Biochemist: What surface does this minibinder cover on the LiaF-like C-terminal domain-containing cell wall-active antibiotics response protein of Streptococcus oralis?

The target sequence, possibly a single domain, is MEVAFGDAKIYYDNAEMLGDFATLNIEVAFGNATVYVPQHWRVDLKVETSFGAAKADAPVAPTSKTLIIRGEVAFGKLGVVYVK

The 93-residue starting binder is SYPEAMRLRRELVGFARQVRVLKKKQDDNGGLSKASVRTARRVHSQVMDAGSDVASFARRVRNDPDLAAKAASLRHNVELLRSNLELLLAENS

Here is the predicted structure of the unmutated complex.
């Protein structure tokens, strides 16, 4: 479980997913978190929000590789950005 | 005093989780039960106490730029918790 406080950036831009699925557990109590993922991944956003938002851009050129993002956003934002 | 900053941070994170739960109950049910209002008032009191602790910490670390920045962030988060709890309580008065 990760806890974001302030501005946090999580980089998967050069990562290779060995199986078809990986899970990121994240908690954003305050501030903003941005997750950077390769364009060939899908993102499944299973995050609960209260006074904030969680949003992922549409996948670019998706394969079967799926990052499941679970957790909570209390005050702030969680964003997913596809990068080359 | 880095351990103090981290303790205060953990305490505020705990309050954020409780406020999130209260907000979800409000949204789901169109209001808070009497028990949930009592919880909100208790958390509000705890947030005010934490605010005093954060203010004291901020004064003690004012000459350390890294800790002063953490203190300013903690003060901002106390205000977010306080203002949103007061809004919840007002909506259920």
């Amino acid at each position: 479980m990760e806890v974001a406080f302030g501005d946090a950036k999580i980089y998967y831009d050069n990562a290779e997913m060995l199986g078809d699925f990986a899970t990121l557990n994240i908690e954003v109590a305050f501030g903003n978190a941005t997750v950077y993922v390769p364009q060939h991944w899908r993102v499944d956003l299973k995050v609960e929000t209260s006074f904030g938002a969680a949003k992922a851009d549409a996948p670019v050129a998706p394969t079967s590789k799926t990052l499941i993002i679970r957790g909570e956003v209390a005050f702030g934002k969680l964003g997913v950005v596809y990068v080359k | 005093s880095y351990p103090e900053a981290m303790r205060l941070r953990r305490e505020l994170v705990g309050f954020a989780r409780q406020v999130r739960v209260l907000k979800k109950k409000q949204d789901d049910n169109g209001g808070l039960s009497k028990a949930s209002v009592r919880t909100a008032r208790r958390v509000h009191s705890q947030v005010m106490d934490a605010g005093s602790d954060v203010a004291s910490f901020a004064r003690r670390v004012r000459n350390d730029p890294d800790l002063a920045a953490k203190a300013a962030s903690l003060r901002h988060n106390v205000e977010l918790l306080r203002s949103n709890l007061e809004l919840l309580l007002a909506e259920n008065s």

Structural biologist: It covers strands and loops bearing the target's Phe5, Phe30, Phe51 and Phe75, along with several glutamates, using its helices 1 and 3. Every structure and binding outcome here is computed rather than measured.

Biochemist: How does the binder fare with Leu12Lys/Asn84Trp?

Structural biologist: Leu12 in helix 1 grazes target Phe30, and Asn84 in helix 3 rests against target Phe51 and Phe75. This candidate is expected to be a weaker binder, so the start remains the baseline. No reliable pose emerges, and neither swap can be blamed alone.

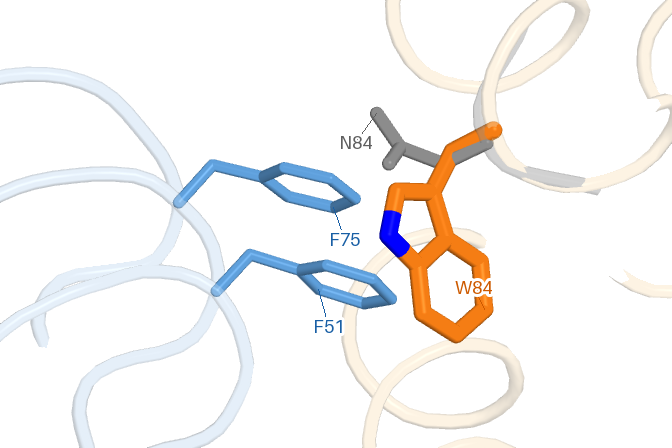
Asn84Trp is laid onto the earlier pose, with the old side chain gray, the new one orange, and target Phe51 and Phe75 blue. Throughout, dashed lines are the polar contacts of just the one model drawn; the text goes by what most predictions agree on, which may be fewer bonds.

Biochemist: What about Leu80Glu in helix 3?

Structural biologist: Leu80 touches target Phe75. Predicted binding is about the same, and the baseline stands. Glutamate keeps that contact, perhaps through its methylene groups, while binder Lys24 gains a salt bridge to target Glu48.

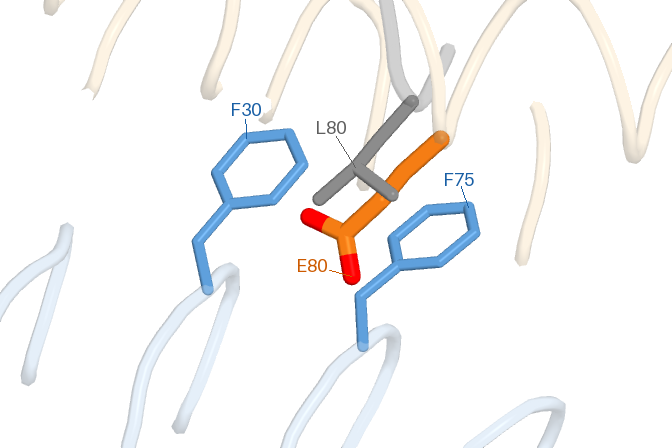
Leu80Glu appears beside target Phe30 and Phe75.

Biochemist: And Asn77Gly, on the same helix?

Structural biologist: Asn77 lies against target Phe5 and Phe30. The candidate is expected to be a much stronger binder and becomes the baseline. Glycine only brushes target Phe30 and Phe75, and the pose shifts. Binder Met6 now reaches target Ala4 and Phe5, and binder Arg9 reaches target Ala29, although some contacts go, including binder Arg17's salt bridge to target Glu27. Removing the side chain probably lets the helix settle against the rings.

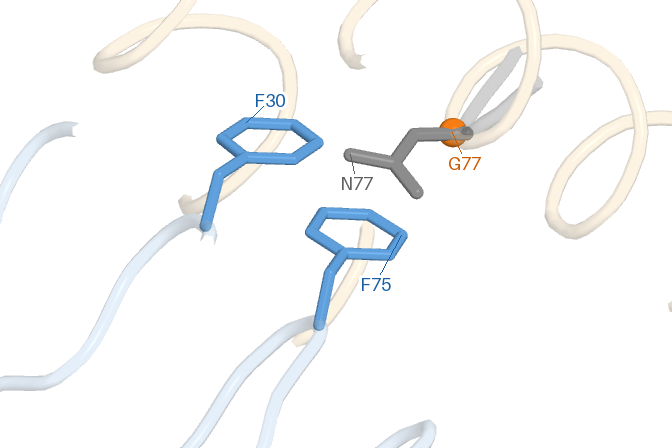
Asn77Gly is shown near target Phe30 and Phe75, with the old binder laid onto the new pose.

Biochemist: What does Lys70His do?

Structural biologist: Lys70, in helix 3, leans on target Phe5. A much weaker binder is expected, so lysine stays. Histidine finds no stable contact, and the binder moves, losing the contacts that Met6 and Arg9 have just gained.

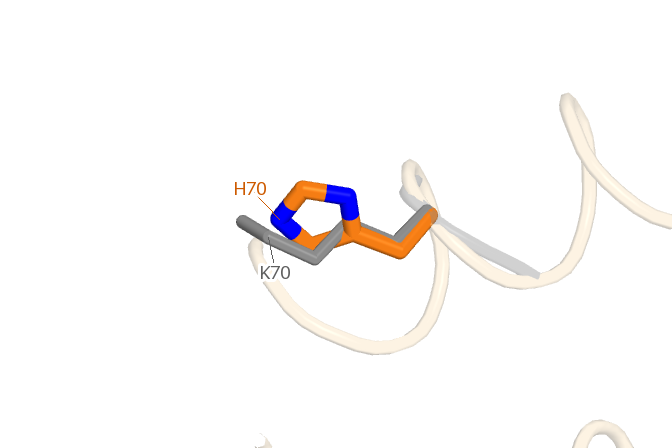
Lys70His is shown with the old binder on the new pose and no target residue close enough to draw.

Biochemist: And Lys70Glu, at that same contact with target Phe5?

Structural biologist: This is expected to bind far more weakly than the baseline. Glutamate also has no steady partner, and the same contacts disappear as the pose shifts. Lysine's long hydrocarbon stem or its positive charge may be what suits the aromatic ring.

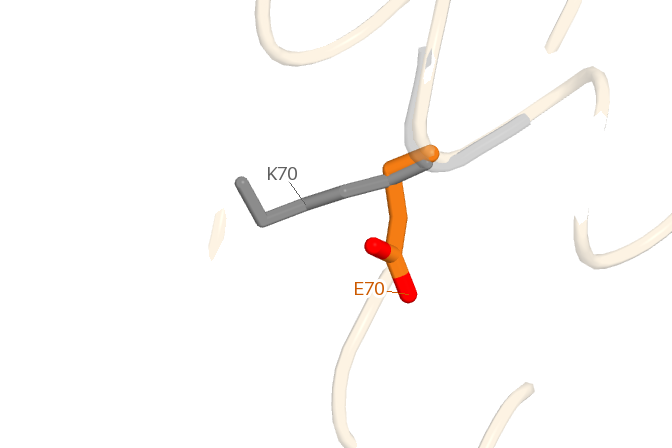
Lys70Glu is shown with the old binder on the new pose, without any nearby target residue.

Biochemist: What happens with Arg9Phe in helix 1?

Structural biologist: Arg9 contacts target Ala4, Phe5, Ala29 and Phe30. The candidate is expected to be a weaker binder and is dropped. Phenylalanine retains those partners and adds target Glu2, which also pairs with binder Arg10, but binder Arg20 loses a hydrogen bond to target Ser50. A flexible, positive side chain may fit here better than a ring.

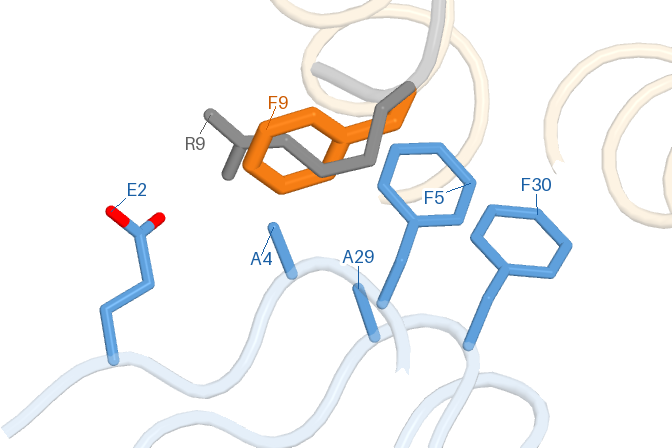
Arg9Phe sits among target Glu2, Ala4, Phe5, Ala29 and Phe30.

Biochemist: How about Lys70Leu?

Structural biologist: Replacing the lysine on target Phe5 again gives a much weaker predicted binder. Leucine makes no lasting contact, and the shifted binder loses the same Met6 and Arg9 contacts. Hydrophobicity alone apparently cannot replace lysine's reach or charge.

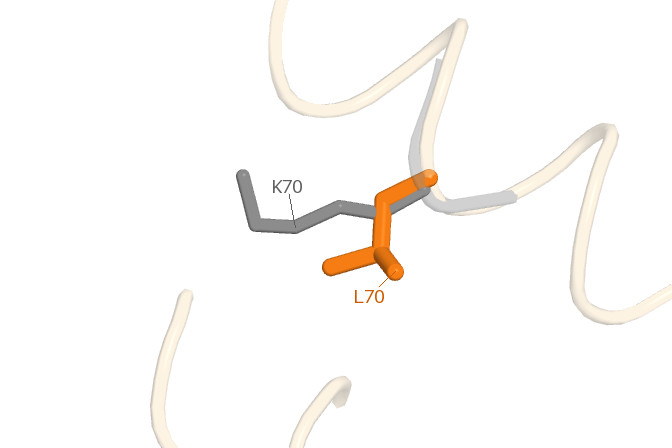
Lys70Leu is shown with the old binder on the new pose and no target residue within drawing range.

Biochemist: And Asn84Tyr?

Structural biologist: In this baseline, Asn84 touches target Phe51. Expected binding is essentially unchanged, so asparagine remains. Tyrosine meets the same residue, and its ring seems to bring no net benefit.

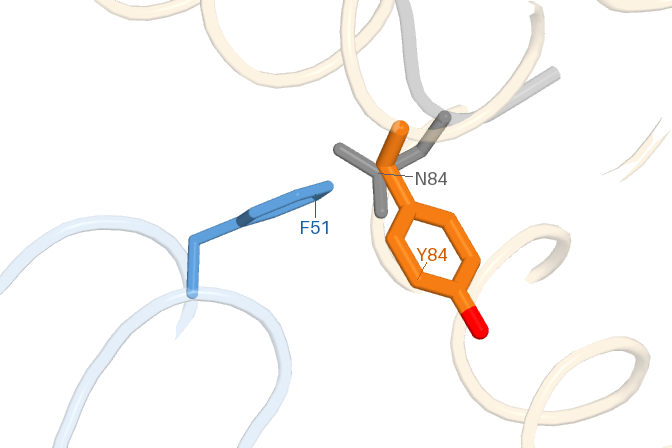
Asn84Tyr is drawn with target Phe51.

Biochemist: What comes of Leu74Tyr?

Structural biologist: Leu74, in helix 3, nestles against target Phe5 and Phe30. This one is expected to be a weaker binder. Tyrosine keeps only Phe5, and the pose moves, taking binder Met6 off the target. The larger, more polar side chain probably fits poorly between the rings.

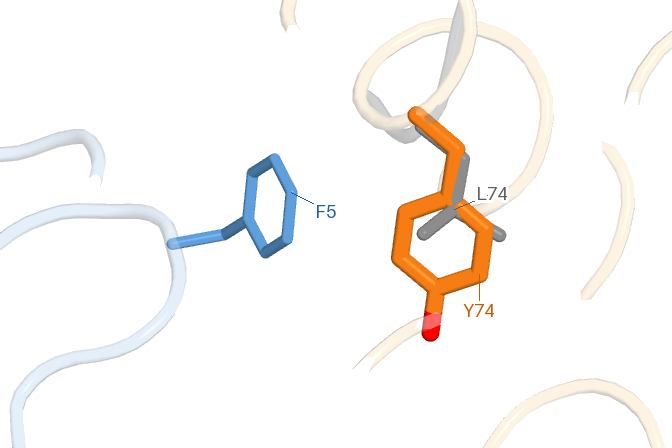
Leu74Tyr appears by target Phe5, with the old binder laid onto the new pose.

Biochemist: What about Gly77Val?

Structural biologist: Gly77 skims target Phe30 and Phe75. With valine, the candidate is expected to be a far weaker binder. It cannot be placed with confidence, plausibly because a branched side chain crowds those rings.

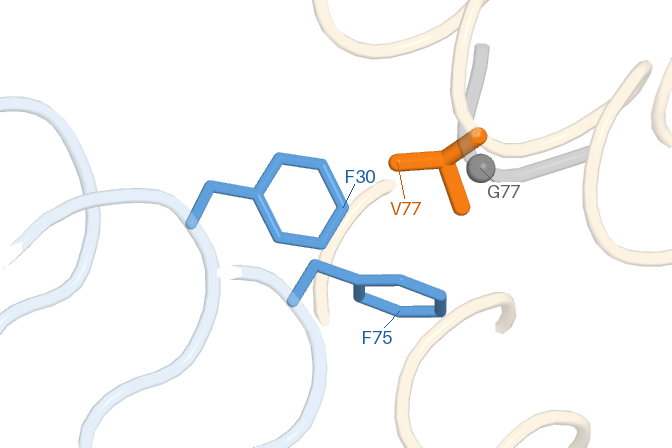
Gly77Val is shown with target Phe30 and Phe75.

Biochemist: And Leu81Arg, further along helix 3?

Structural biologist: Leu81 presses on target Phe51 and Phe75. The prediction is much weaker binding. There is no trustworthy pose to inspect, but burying a charge in this aromatic patch is probably costly.

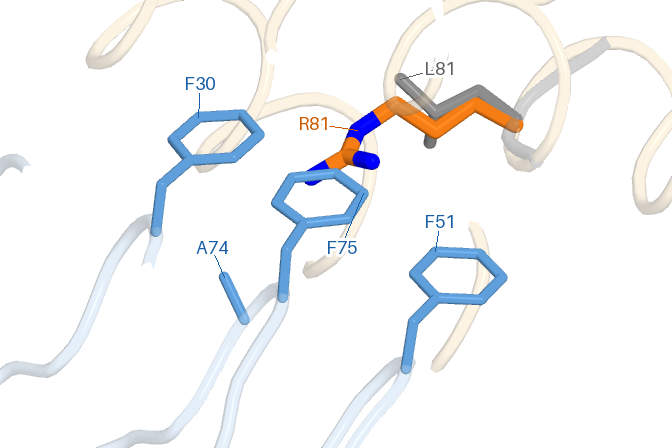
Leu81Arg is laid onto the earlier pose beside target Phe30, Phe51, Ala74 and Phe75.

Biochemist: How does Leu74Lys compare?

Structural biologist: It replaces the leucine against target Phe5 and Phe30, and a much weaker binder is expected. Its placement is uncertain. Together with the tyrosine result, this suggests a need for a nonpolar side chain of moderate size.

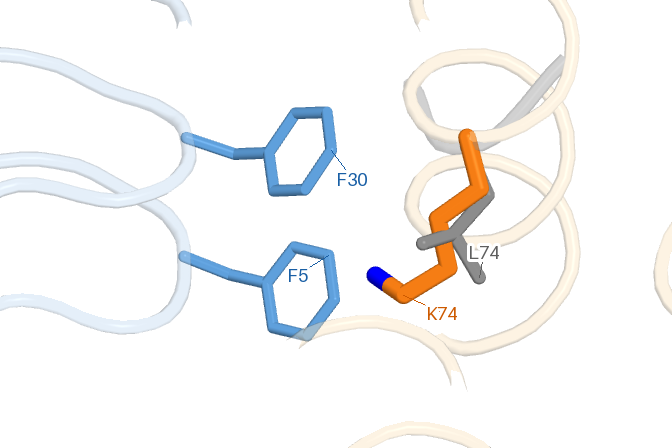
Leu74Lys is laid onto the earlier pose near target Phe5 and Phe30.

Biochemist: What of Asn84Phe, where asparagine meets target Phe51?

Structural biologist: It is expected to be a weaker binder, leaving the baseline in place. Phenylalanine still touches Phe51, so the contacts don't explain the decline. Since tyrosine is tolerated, a polar group may matter here.

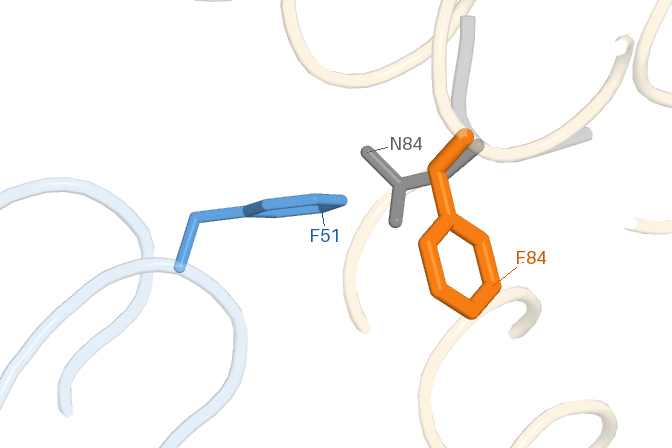
Asn84Phe appears next to target Phe51.

Biochemist: And Arg9Lys?

Structural biologist: Arginine spans target Ala4, Phe5, Ala29 and Phe30. The lysine candidate is expected to be a stronger binder and is the new baseline. Lysine gives up Ala4, keeps the others and forms a salt bridge with target Glu2. Unlike phenylalanine, it offers packing and charge pairing in one side chain, which may explain the gain.

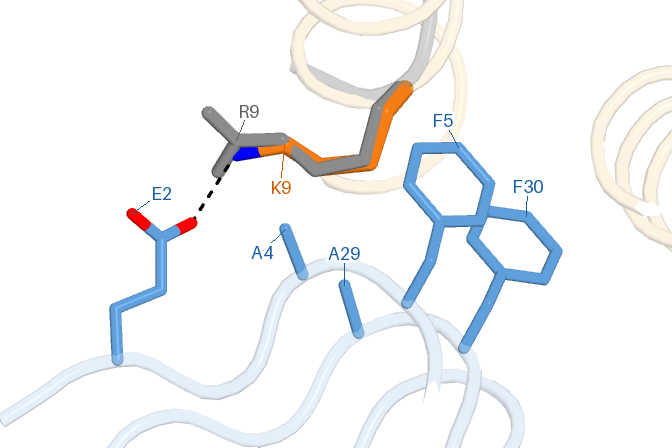
Arg9Lys is drawn among target Glu2, Ala4, Phe5, Ala29 and Phe30.

Biochemist: What does Gly77Tyr do?

Structural biologist: Glycine has only glancing contact with target Phe30 and Phe75. Tyrosine is expected to make a much weaker binder. As with valine, no dependable pose results, consistent with too little room for a side chain.

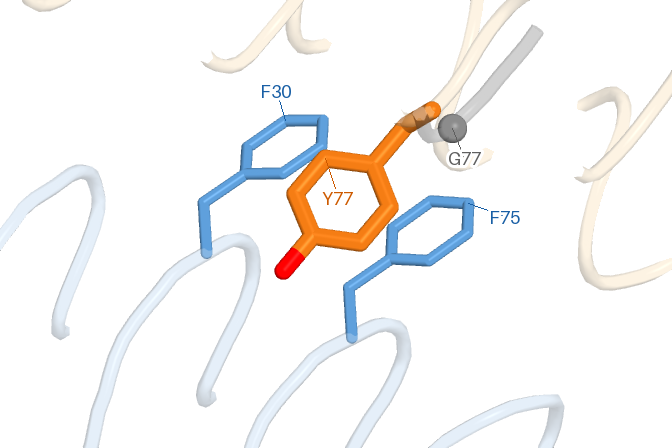
Gly77Tyr is shown beside target Phe30 and Phe75.

Biochemist: How about Arg20Leu in helix 1?

Structural biologist: Arg20 lies against target Glu48 and Ser50 and forms salt bridges with Glu48 and Glu72. A weaker binder is expected, so arginine stays. Leucine touches only Glu48. Binder Lys24 picks up a bridge to that glutamate, apparently without making up for the lost pairing.

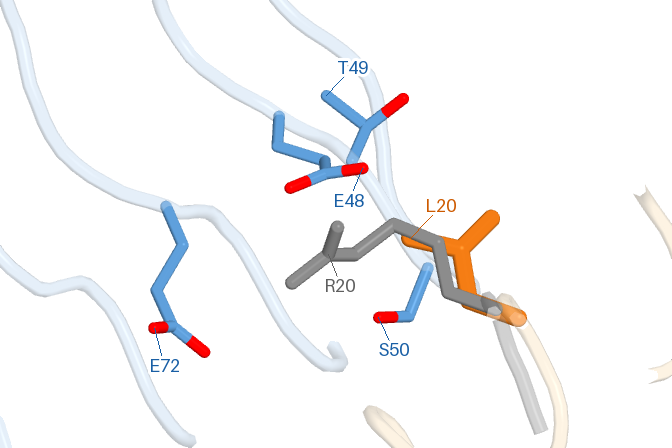
Arg20Leu appears with target Glu48, Thr49, Ser50 and Glu72.

Biochemist: And Ser73Leu/Asn84Glu, both in helix 3?

Structural biologist: Ser73 contacts target Phe5 and Phe30, while Asn84 contacts target Phe51. This candidate is expected to be a stronger binder, and both swaps enter the baseline. Leucine rests on Phe30 and glutamate on Phe51. Leucine may give the ring a better nonpolar partner while glutamate keeps position 84 polar, but their contributions cannot be separated.

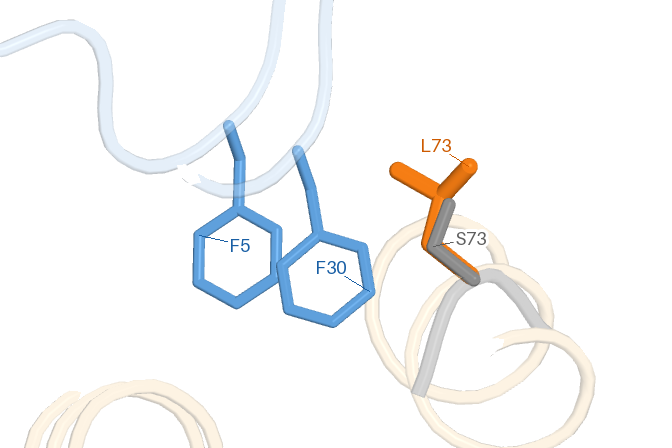
Ser73Leu is drawn with target Phe5 and Phe30.

Biochemist: Which design comes out best overall?

Structural biologist: The one carrying Arg9Lys/Ser73Leu/Asn77Gly/Asn84Glu. It has a confidently modelled interface and is expected to be a much stronger binder than the start.

Its sequence is SYPEAMRLKRELVGFARQVRVLKKKQDDNGGLSKASVRTARRVHSQVMDAGSDVASFARRVRNDPDLAAKAALLRHGVELLRSELELLLAENS

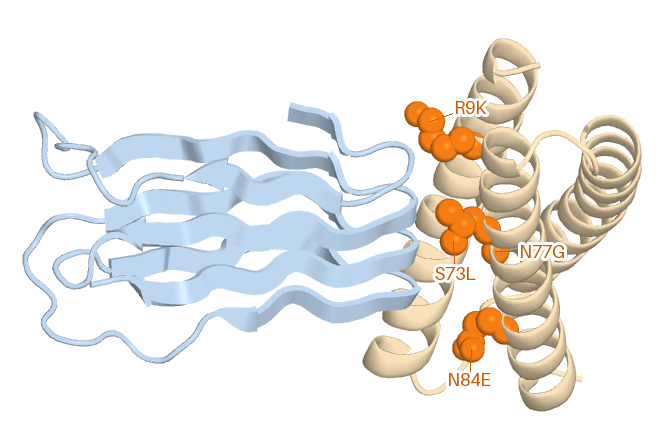
The whole final complex shows the target in pale blue, the binder in pale orange, and side chains that differ from the start as orange spheres.

Biochemist: So what does this target want from a binder?

Structural biologist: The predictions favor a close, largely nonpolar fit over its phenylalanines. Binder Leu12, Ala16, Val19, Leu73, Leu74, Leu80 and Leu81 cover the rings, Met6 and Lys70 meet target Phe5, and Gly77 seems to leave room for a close approach. They also favor positive side chains facing the glutamates, with binder Lys9 at target Glu2, binder Arg17 at target Glu72, and binder Arg20 at target Glu48 and Glu72.

On the binder, position 80 tolerates glutamate, and position 84 appears to prefer some polarity. The predictions argue against bulk at 77, positive charge at 74 or 81, tyrosine at 74, phenylalanine at 9 or 84, and giving up Lys70 or Arg20.